Reading a minibinder interface on ATP synthase subunit delta

A lone tryptophan stands out in the binding site on our target, ATP synthase subunit delta. It belongs to a helical surface where aromatic rings and small alanines mix with polar and charged side chains.

The target sequence is: MAELLTLARPYAKAAFAYASEQGATDNWSTALQVLSAAVQDEAFSAYLNRPELTPSEQVELFAKILGEDQSQAVSNFLTLLADNDRLILLPEIAEEYEELKSQNNNVVDVVIESAFPLSAEQEQLLKTALEKRYNSSVTISVEVKPALIAGVVIRAGDQVIDDSALNKLEKMRTRLLA

The starting minibinder, 70 residues long, is: SRRFEAVRREALAAFERLFADDPAIARSFRERFLALYDGIMARGLETPETEQRLRQIIESARIYHHIQEI

Backbone model:
Amino acid sequence: MAELLTLARPYAKAAFAYASEQGATDNWSTALQVLSAAVQDEAFSAYLNRPELTPSEQVELFAKILGEDQSQAVSNFLTLLADNDRLILLPEIAEEYEELKSQNNNVVDVVIESAFPLSAEQEQLLKTALEKRYNSSVTISVEVKPALIAGVVIRAGDQVIDDSALNKLEKMRTRLLA
Amino acid sequence: SRRFEAVRREALAAFERLFADDPAIARSFRERFLALYDGIMARGLETPETEQRLRQIIESARIYHHIQEI
């Protein structure tokens, strides 16, 4: 639901920011996946939602499931969710966390088809511009295709870049080849 | 608008207060907030939806602060 994602987004962003600062993005990914699975398990969810459980007791249940993935920071995160009755958001939080991780850690494979070889400086300029365009890390491969008349074709994953992005990069290519 | 200027003031004060002992984190949240804020103001996109996006950065800062506490 769009409403659930809206509520989950600040939690996911904060968790990812913290994990990134601590160099623990993979550890938090594992923890959140376990927590998401636990909340979606029918038997565990039913027990977790018993009205006699305090937020502290709910966090202790998660600590047992996390085992070695437990940390004080993850415990603080869970306590905040429990205190706000937002443990139900854990699947949406985990999903948004993985999206944030993918945007920061995924390398977008970009193939540049050019009539001419590019220098290392030209590749770095294009890499920087593409990283701003995609808000992601970029790996550049250059394929020299002399049959190209005057252009550079940029392919990112399975997609060809649209005319507006191509036009901006063509202007950059022209400056690089001058 | 006066509403968005109040949100900006609230956010900057919150980042300074929450992360007084960690200026690098305060700067990170401030830069993220101002990048979005300046983009909204430059394009005249003051809407309830863009206000909510700004407030989400403030909320994320509060959550971040809670995560790092004992």

Every structure and binding outcome here comes from computation, and none has been measured.

At the start, the binder's third helix makes most of the contact. Its I63 lies against target P10, Y11, A14, F77 and L80, while its I67 nestles among target A14, Y18, W28, A73 and F77. Each candidate makes substitutions in the best design so far, initially this starting binder, and is compared with it.

Which way, if any, does predicted binding move with H66L+I67F+E69S? It moves downward. In the starting binder, all three positions hydrogen-bond with target N76, and I67 also fills the hydrophobic patch around target W28. The candidate cannot be placed reliably on the target. Phenylalanine may be too bulky for that patch, but its effect cannot be separated from the other substitutions.

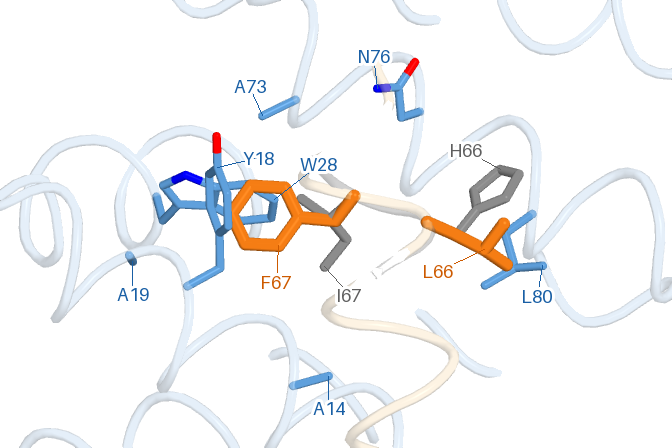
I67F and H66L are overlaid on the earlier pose near target Y18, W28, N76 and L80, with old side chains gray, new ones orange and target residues blue. Each close-up shows one of several predicted models, with close polar atoms joined by dashes; the discussion ignores those that don't recur across predictions.

How would E69R change the interaction with the target? The prediction is that it likely wouldn't. This binder residue sits in the loop after the third helix and hydrogen-bonds to target N76 through its backbone. Arginine keeps that bond, which may explain why reversing the charge matters so little. The starting design stays.

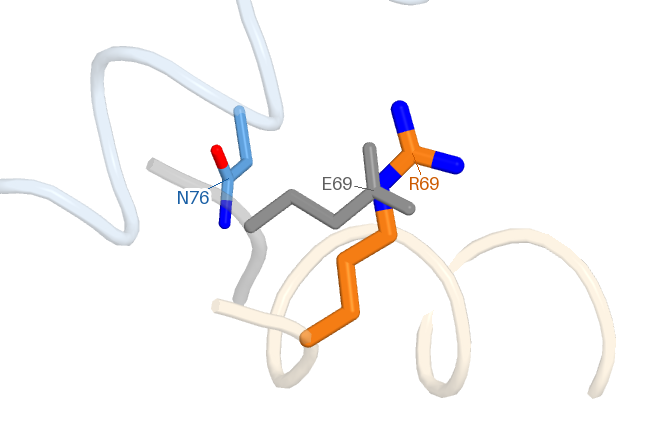
E69R is shown beside target N76.

Would ordering Y64V give you a better binder? No, it is predicted to give a worse one. Binder Y64, on the third helix, rests against target A17 and Y18, and with valine there is no dependable model of the complex. A short, branched side chain probably cannot cover the surface that the ring does.

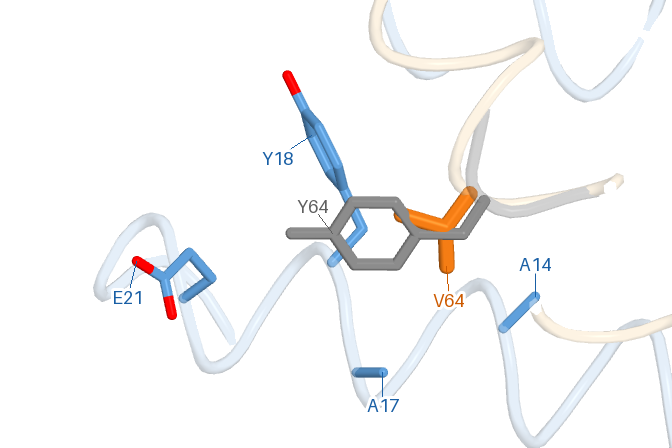
Y64V is overlaid on the earlier pose near target A14, A17, Y18 and E21.

What impact does R32F+S60W+H66A have on binding strength? Predicted strength decreases. Beforehand, binder R32 on the second helix only grazes target A17, while binder S60 and H66 hydrogen-bond to the backbone of target P10 and N76, respectively. The candidate's placement is uncertain. Tryptophan could crowd the close approach that serine allows, though the other substitutions may share the blame.

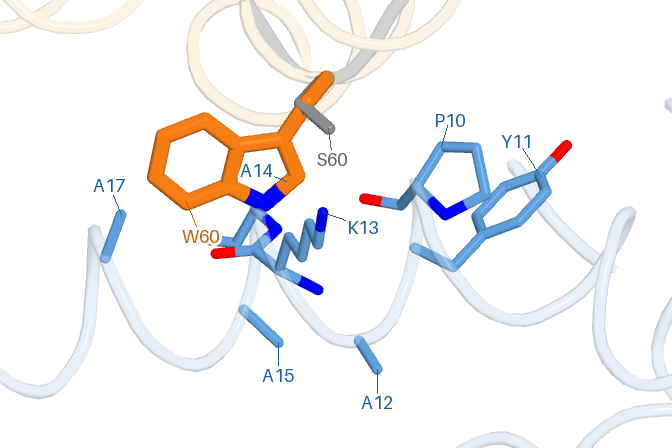
S60W is overlaid on the earlier pose near target P10, K13 and A14.

In which direction, if either, does R32P+E59I+I67L shift binding? Modelled binding deteriorates. The substitutions alter binder E59, which touches target P10, and the closely surrounded I67, and they put a proline into the second helix. No trustworthy pose emerges. Proline tends to disrupt helices and leucine branches differently from isoleucine, so there is more than one plausible cause.

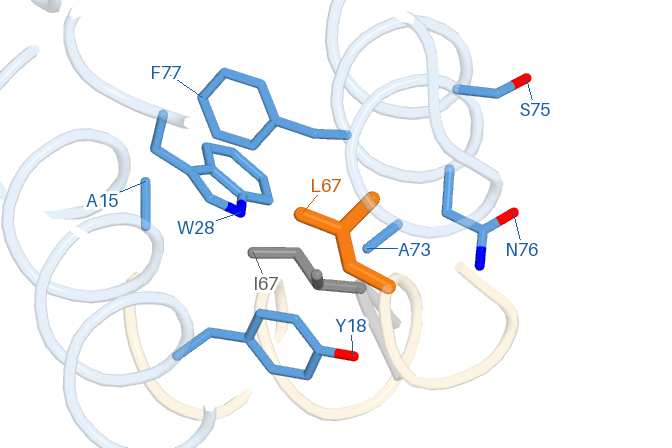
I67L is overlaid on the earlier pose among target Y18, W28, A73 and F77.

What would A20P+S28K+H66Y do to the interaction? It is expected to leave it about the same. Binder position 20, in a loop, makes no lasting target contact either way. On the second helix, K28 gains a salt bridge to target E21. Binder Y66 still leans on target N76 and L80 but lacks histidine's hydrogen bond. Gain and loss may cancel, or both may be small, and nothing is carried forward.

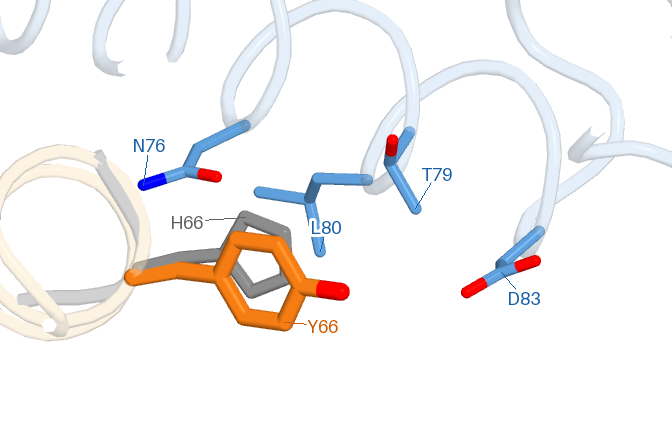
H66Y is shown near target N76, T79, L80 and D83, with the old binder overlaid on the new pose.

Is Y64L a better binder to order than the one you have? No, the prediction is a worse binder. Leucine replaces the ring that meets target A17 and Y18, and the complex no longer settles into a clear arrangement. Since valine also falls short, hydrophobic character alone seems insufficient here, and tyrosine's reach or flat face may matter.

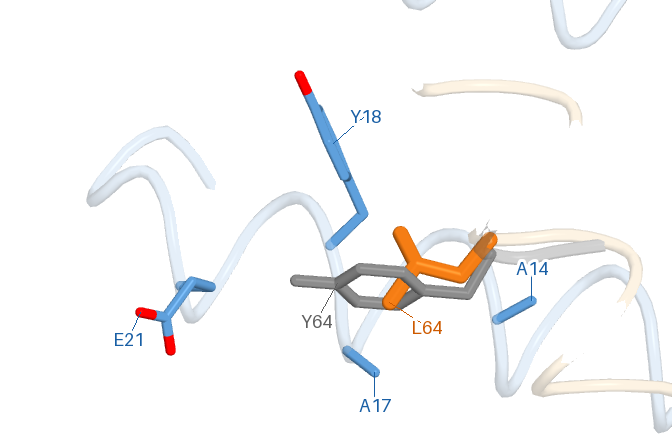
Y64L is overlaid on the earlier pose beside target A17 and Y18.

How does E59Y affect binding strength? Computed strength decreases. Binder E59 lies against target P10 from the third helix, and although aromatic rings often stack well on proline, this candidate has no convincing bound pose. The contacts do not explain the loss.

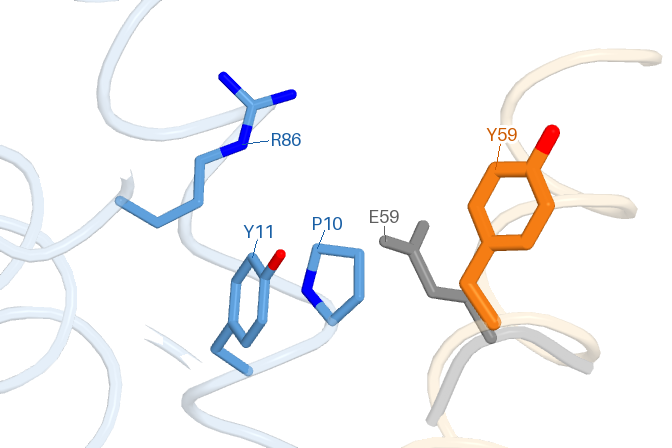
E59Y is shown with target P10, Y11 and R86.

Does I25N move binding up, down or neither way? Predicted binding shows no directional change. Binder I25, on the second helix, presses against target E21, whereas asparagine hardly reaches it. Elsewhere, binder Y64 gains a hydrogen bond to that glutamate, and binder R53 comes near the like charges of target R9 and K13. These shifts may offset one another, and the starting design remains the best so far.

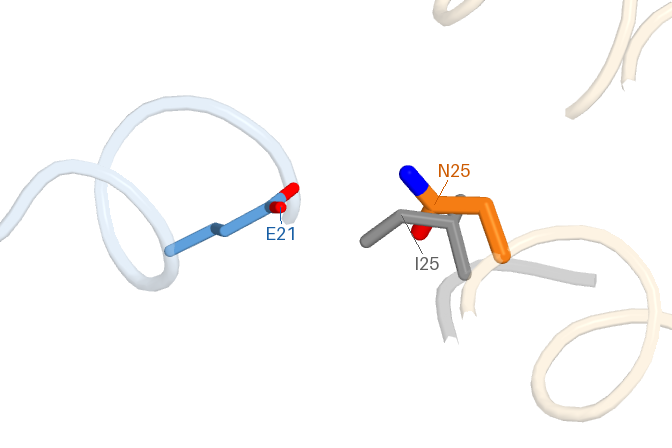
I25N is shown beside target E21.

How would S28R+G39E+E69R change the interaction? It is predicted to strengthen it greatly, and this becomes the best design so far. Where serine has no stable contact, binder R28 forms a salt bridge with target E21. Binder R69 keeps the backbone bond to target N76. Position 39 makes no persistent contact before or after, although replacing glycine could steady the binder's second helix.

The salt bridge is a tempting explanation, but the earlier candidate with K28 also makes one without a net gain. E69R alone is neutral, so the other substitutions or the combination probably matter, and none can take sole credit.

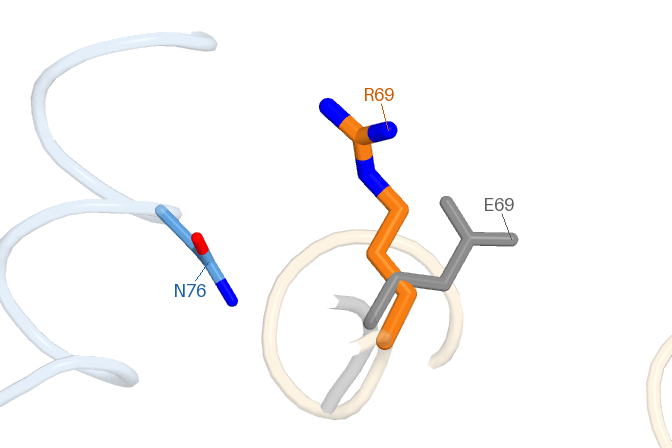
E69R, one of this candidate's substitutions, is shown with target N76.

Would ordering R32E give you a better binder than you now have? Yes, a better one is predicted, and the substitution is kept. In the best design so far, binder R32 sits close to target K13, positive against positive. Glutamate turns that likely repulsion into a salt bridge, a plausible source of the gain. Nearby, binder R28 comes to rest on target A17, and binder S60 trades its hydrogen bond to target P10 for a packing contact.

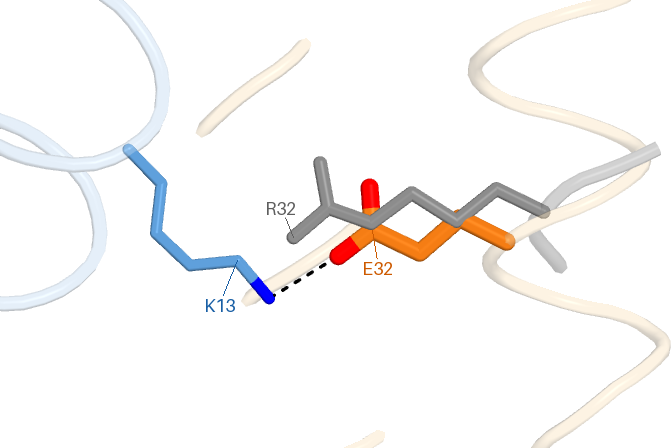
R32E is shown beside target K13.

What is the impact of I63V+H66F+R69L on binding strength? Predicted strength falls sharply. The shorter binder V63 loses touch with target P10 while keeping its other neighbours. Binder F66 spreads over target N76, T79 and L80, where histidine in this design meets only L80. Binder L69 retains its backbone bond, and S60 gains a hydrogen bond to the backbone of target A14. Losing the proline contact may be costly, but no substitution is isolated, and added contacts evidently need not mean a better design.

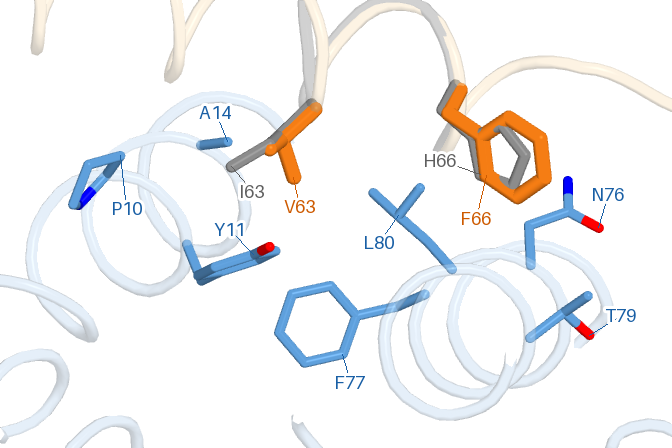
I63V and H66F are shown with target P10, A14, N76, T79 and L80.

For the Q56E candidate, which way does binding go, if it moves? Upward: modelled binding improves, and E56 is carried forward. On the binder's third helix, Q56 hydrogen-bonds to the backbone of target T6 and touches target P10. Glutamate gives up that bond, keeps the proline contact, and lies along target R9 in a salt bridge. A similar shape with a complementary charge appears to suit this spot, even though binder R53 now also approaches that positive residue.

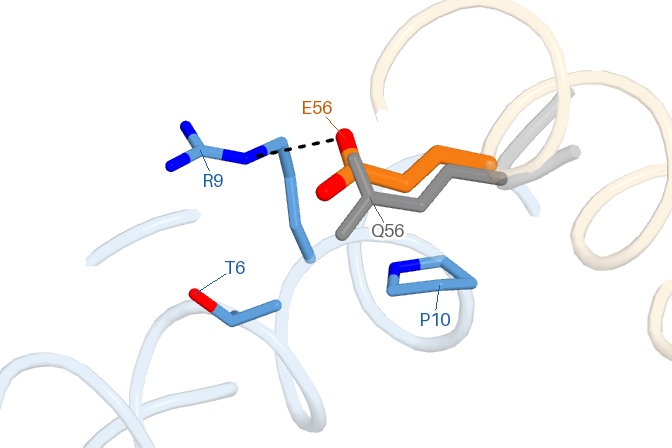
Q56E is shown with target T6, R9 and P10.

How would R28M alter the interaction? It likely wouldn't, according to the prediction. Binder R28 contacts target A17 and pairs with target E21, while methionine simply lies against the glutamate. The salt bridge therefore seems dispensable, at least when another long side chain supplies contact. Arginine stays in the design.

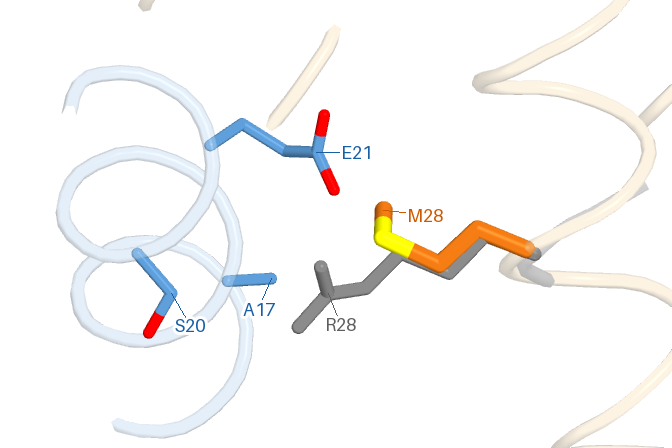
R28M is shown with target A17, S20 and E21.

Would I67V get you a better binder? No, an equivalent one is expected. Binder V67 loses contact with target A14 but still meets Y18, W28, A73 and F77 and keeps its backbone bond to N76. Valine shares isoleucine's branching next to the backbone, which may preserve enough of the fit. Isoleucine is retained.

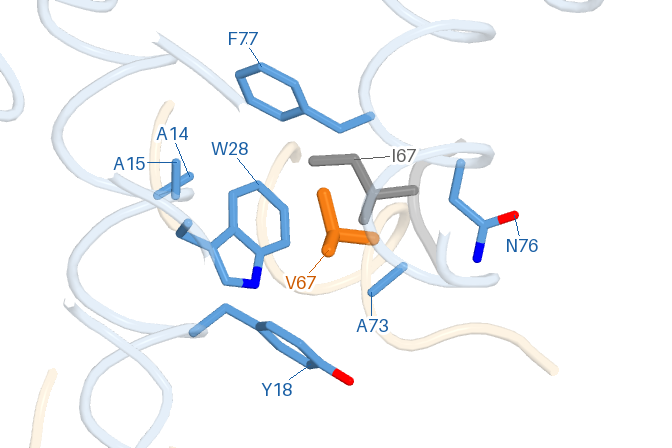
I67V is shown among target A14, Y18, W28, A73 and F77.

What does I63V+H66F+R69L do to binding strength now that the binder carries E56? Computed strength decreases. Binder V63 again loses target P10, this time picking up F77. Binder F66 adds target T79 but gives up the hydrogen bond that histidine makes here to the backbone of target N76, while L69 keeps its own backbone bond. The lost proline contact is common to both comparisons, making it a reasonable but unproven suspect.

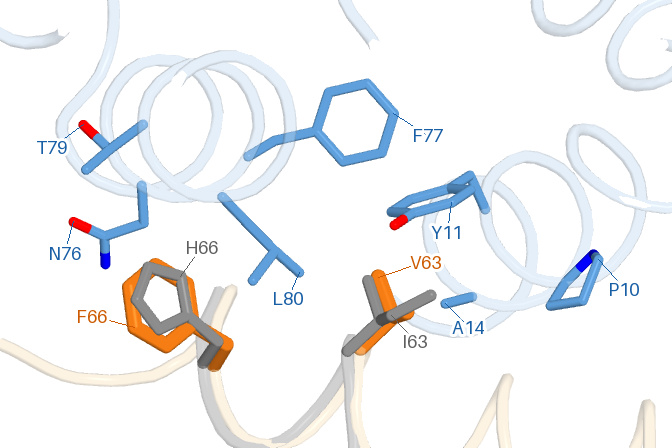
I63V and H66F are shown with target P10, N76, F77, T79 and L80.

In which direction, if any, does E56R+S60R+Y64V take binding? Predicted binding deteriorates severely. Binder E56 pairs with target R9, S60 fits against target P10, K13 and A14, and Y64 covers target A17 and Y18. With all three replaced, no reliable pose is found. The arginines probably bring repulsion and crowding to a positive patch, but Y64V is already unfavorable alone, so their share is unclear.

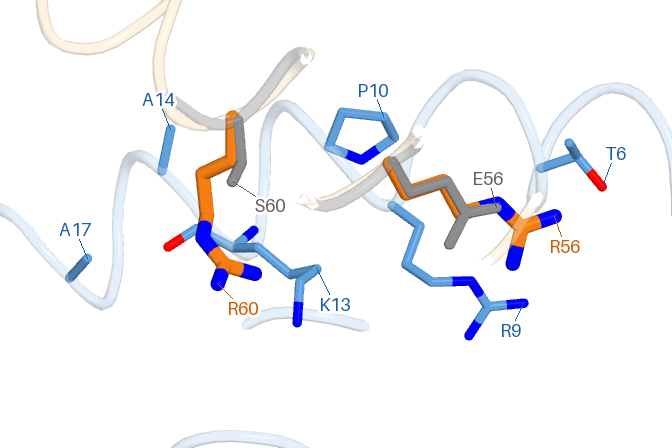
E56R and S60R are overlaid on the earlier pose near target R9, P10, K13 and A14.

How would S60D change the interaction? It is predicted to weaken it greatly. Binder S60 sits snugly against target P10, K13 and A14, and the aspartate candidate cannot be positioned with any certainty. A nearby lysine might seem to invite an acid, but this close-packed spot probably has too little room, or too little water, for a larger, charged group.

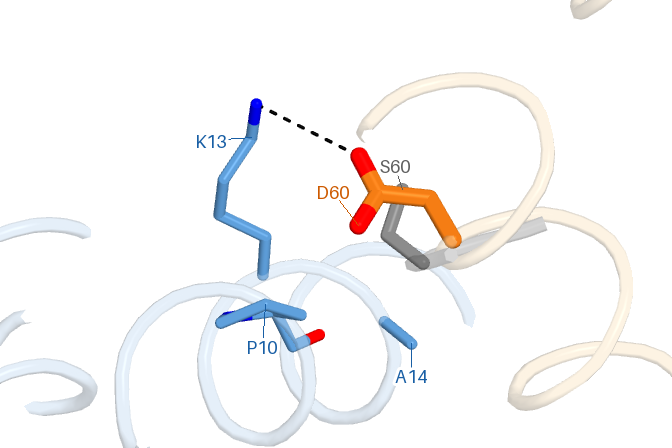
S60D is shown with target P10, K13 and A14.

The best design overall carries S28R+R32E+G39E+Q56E+E69R. It is predicted to bind far better than the start, and its interface is modelled with confidence.

Its sequence is: SRRFEAVRREALAAFERLFADDPAIARRFREEFLALYDEIMARGLETPETEQRLREIIESARIYHHIQRI

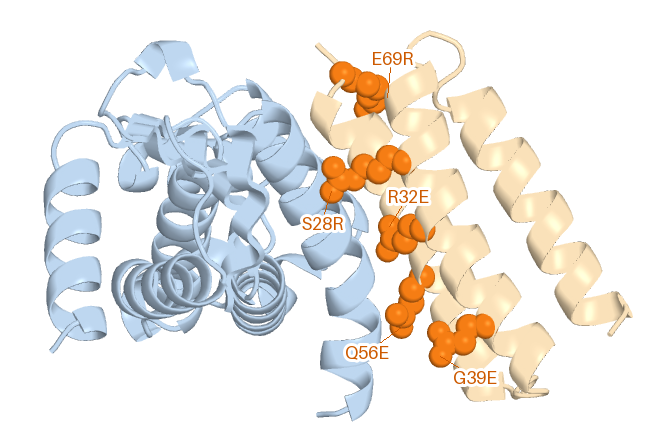
The whole final complex is shown with the target pale blue, the binder pale orange and the side chains that differ from the start as orange spheres.

The predictions favor a hydrophobic center on the binder's third helix: isoleucine at 63 reaching target P10, tyrosine at 64 over target A17 and Y18, and isoleucine or valine at 67 beside target W28. They also favor keeping the binder's small S60 and its E59. Binder H66 hydrogen-bonds to target N76, though tyrosine is tolerated in one combination, and position 69 binds that residue through its backbone with either charge.

Around this center, the predictions favor glutamates at binder positions 32 and 56, facing target K13 and R9, and accept either arginine or methionine at 28 beside target E21. They argue against valine or leucine at binder position 64, tyrosine at 59 and aspartate at 60. Bulky residues at 60, valine at 63, phenylalanine at 66, and leucine or phenylalanine at 67 also deserve caution, though that evidence comes only from combined substitutions.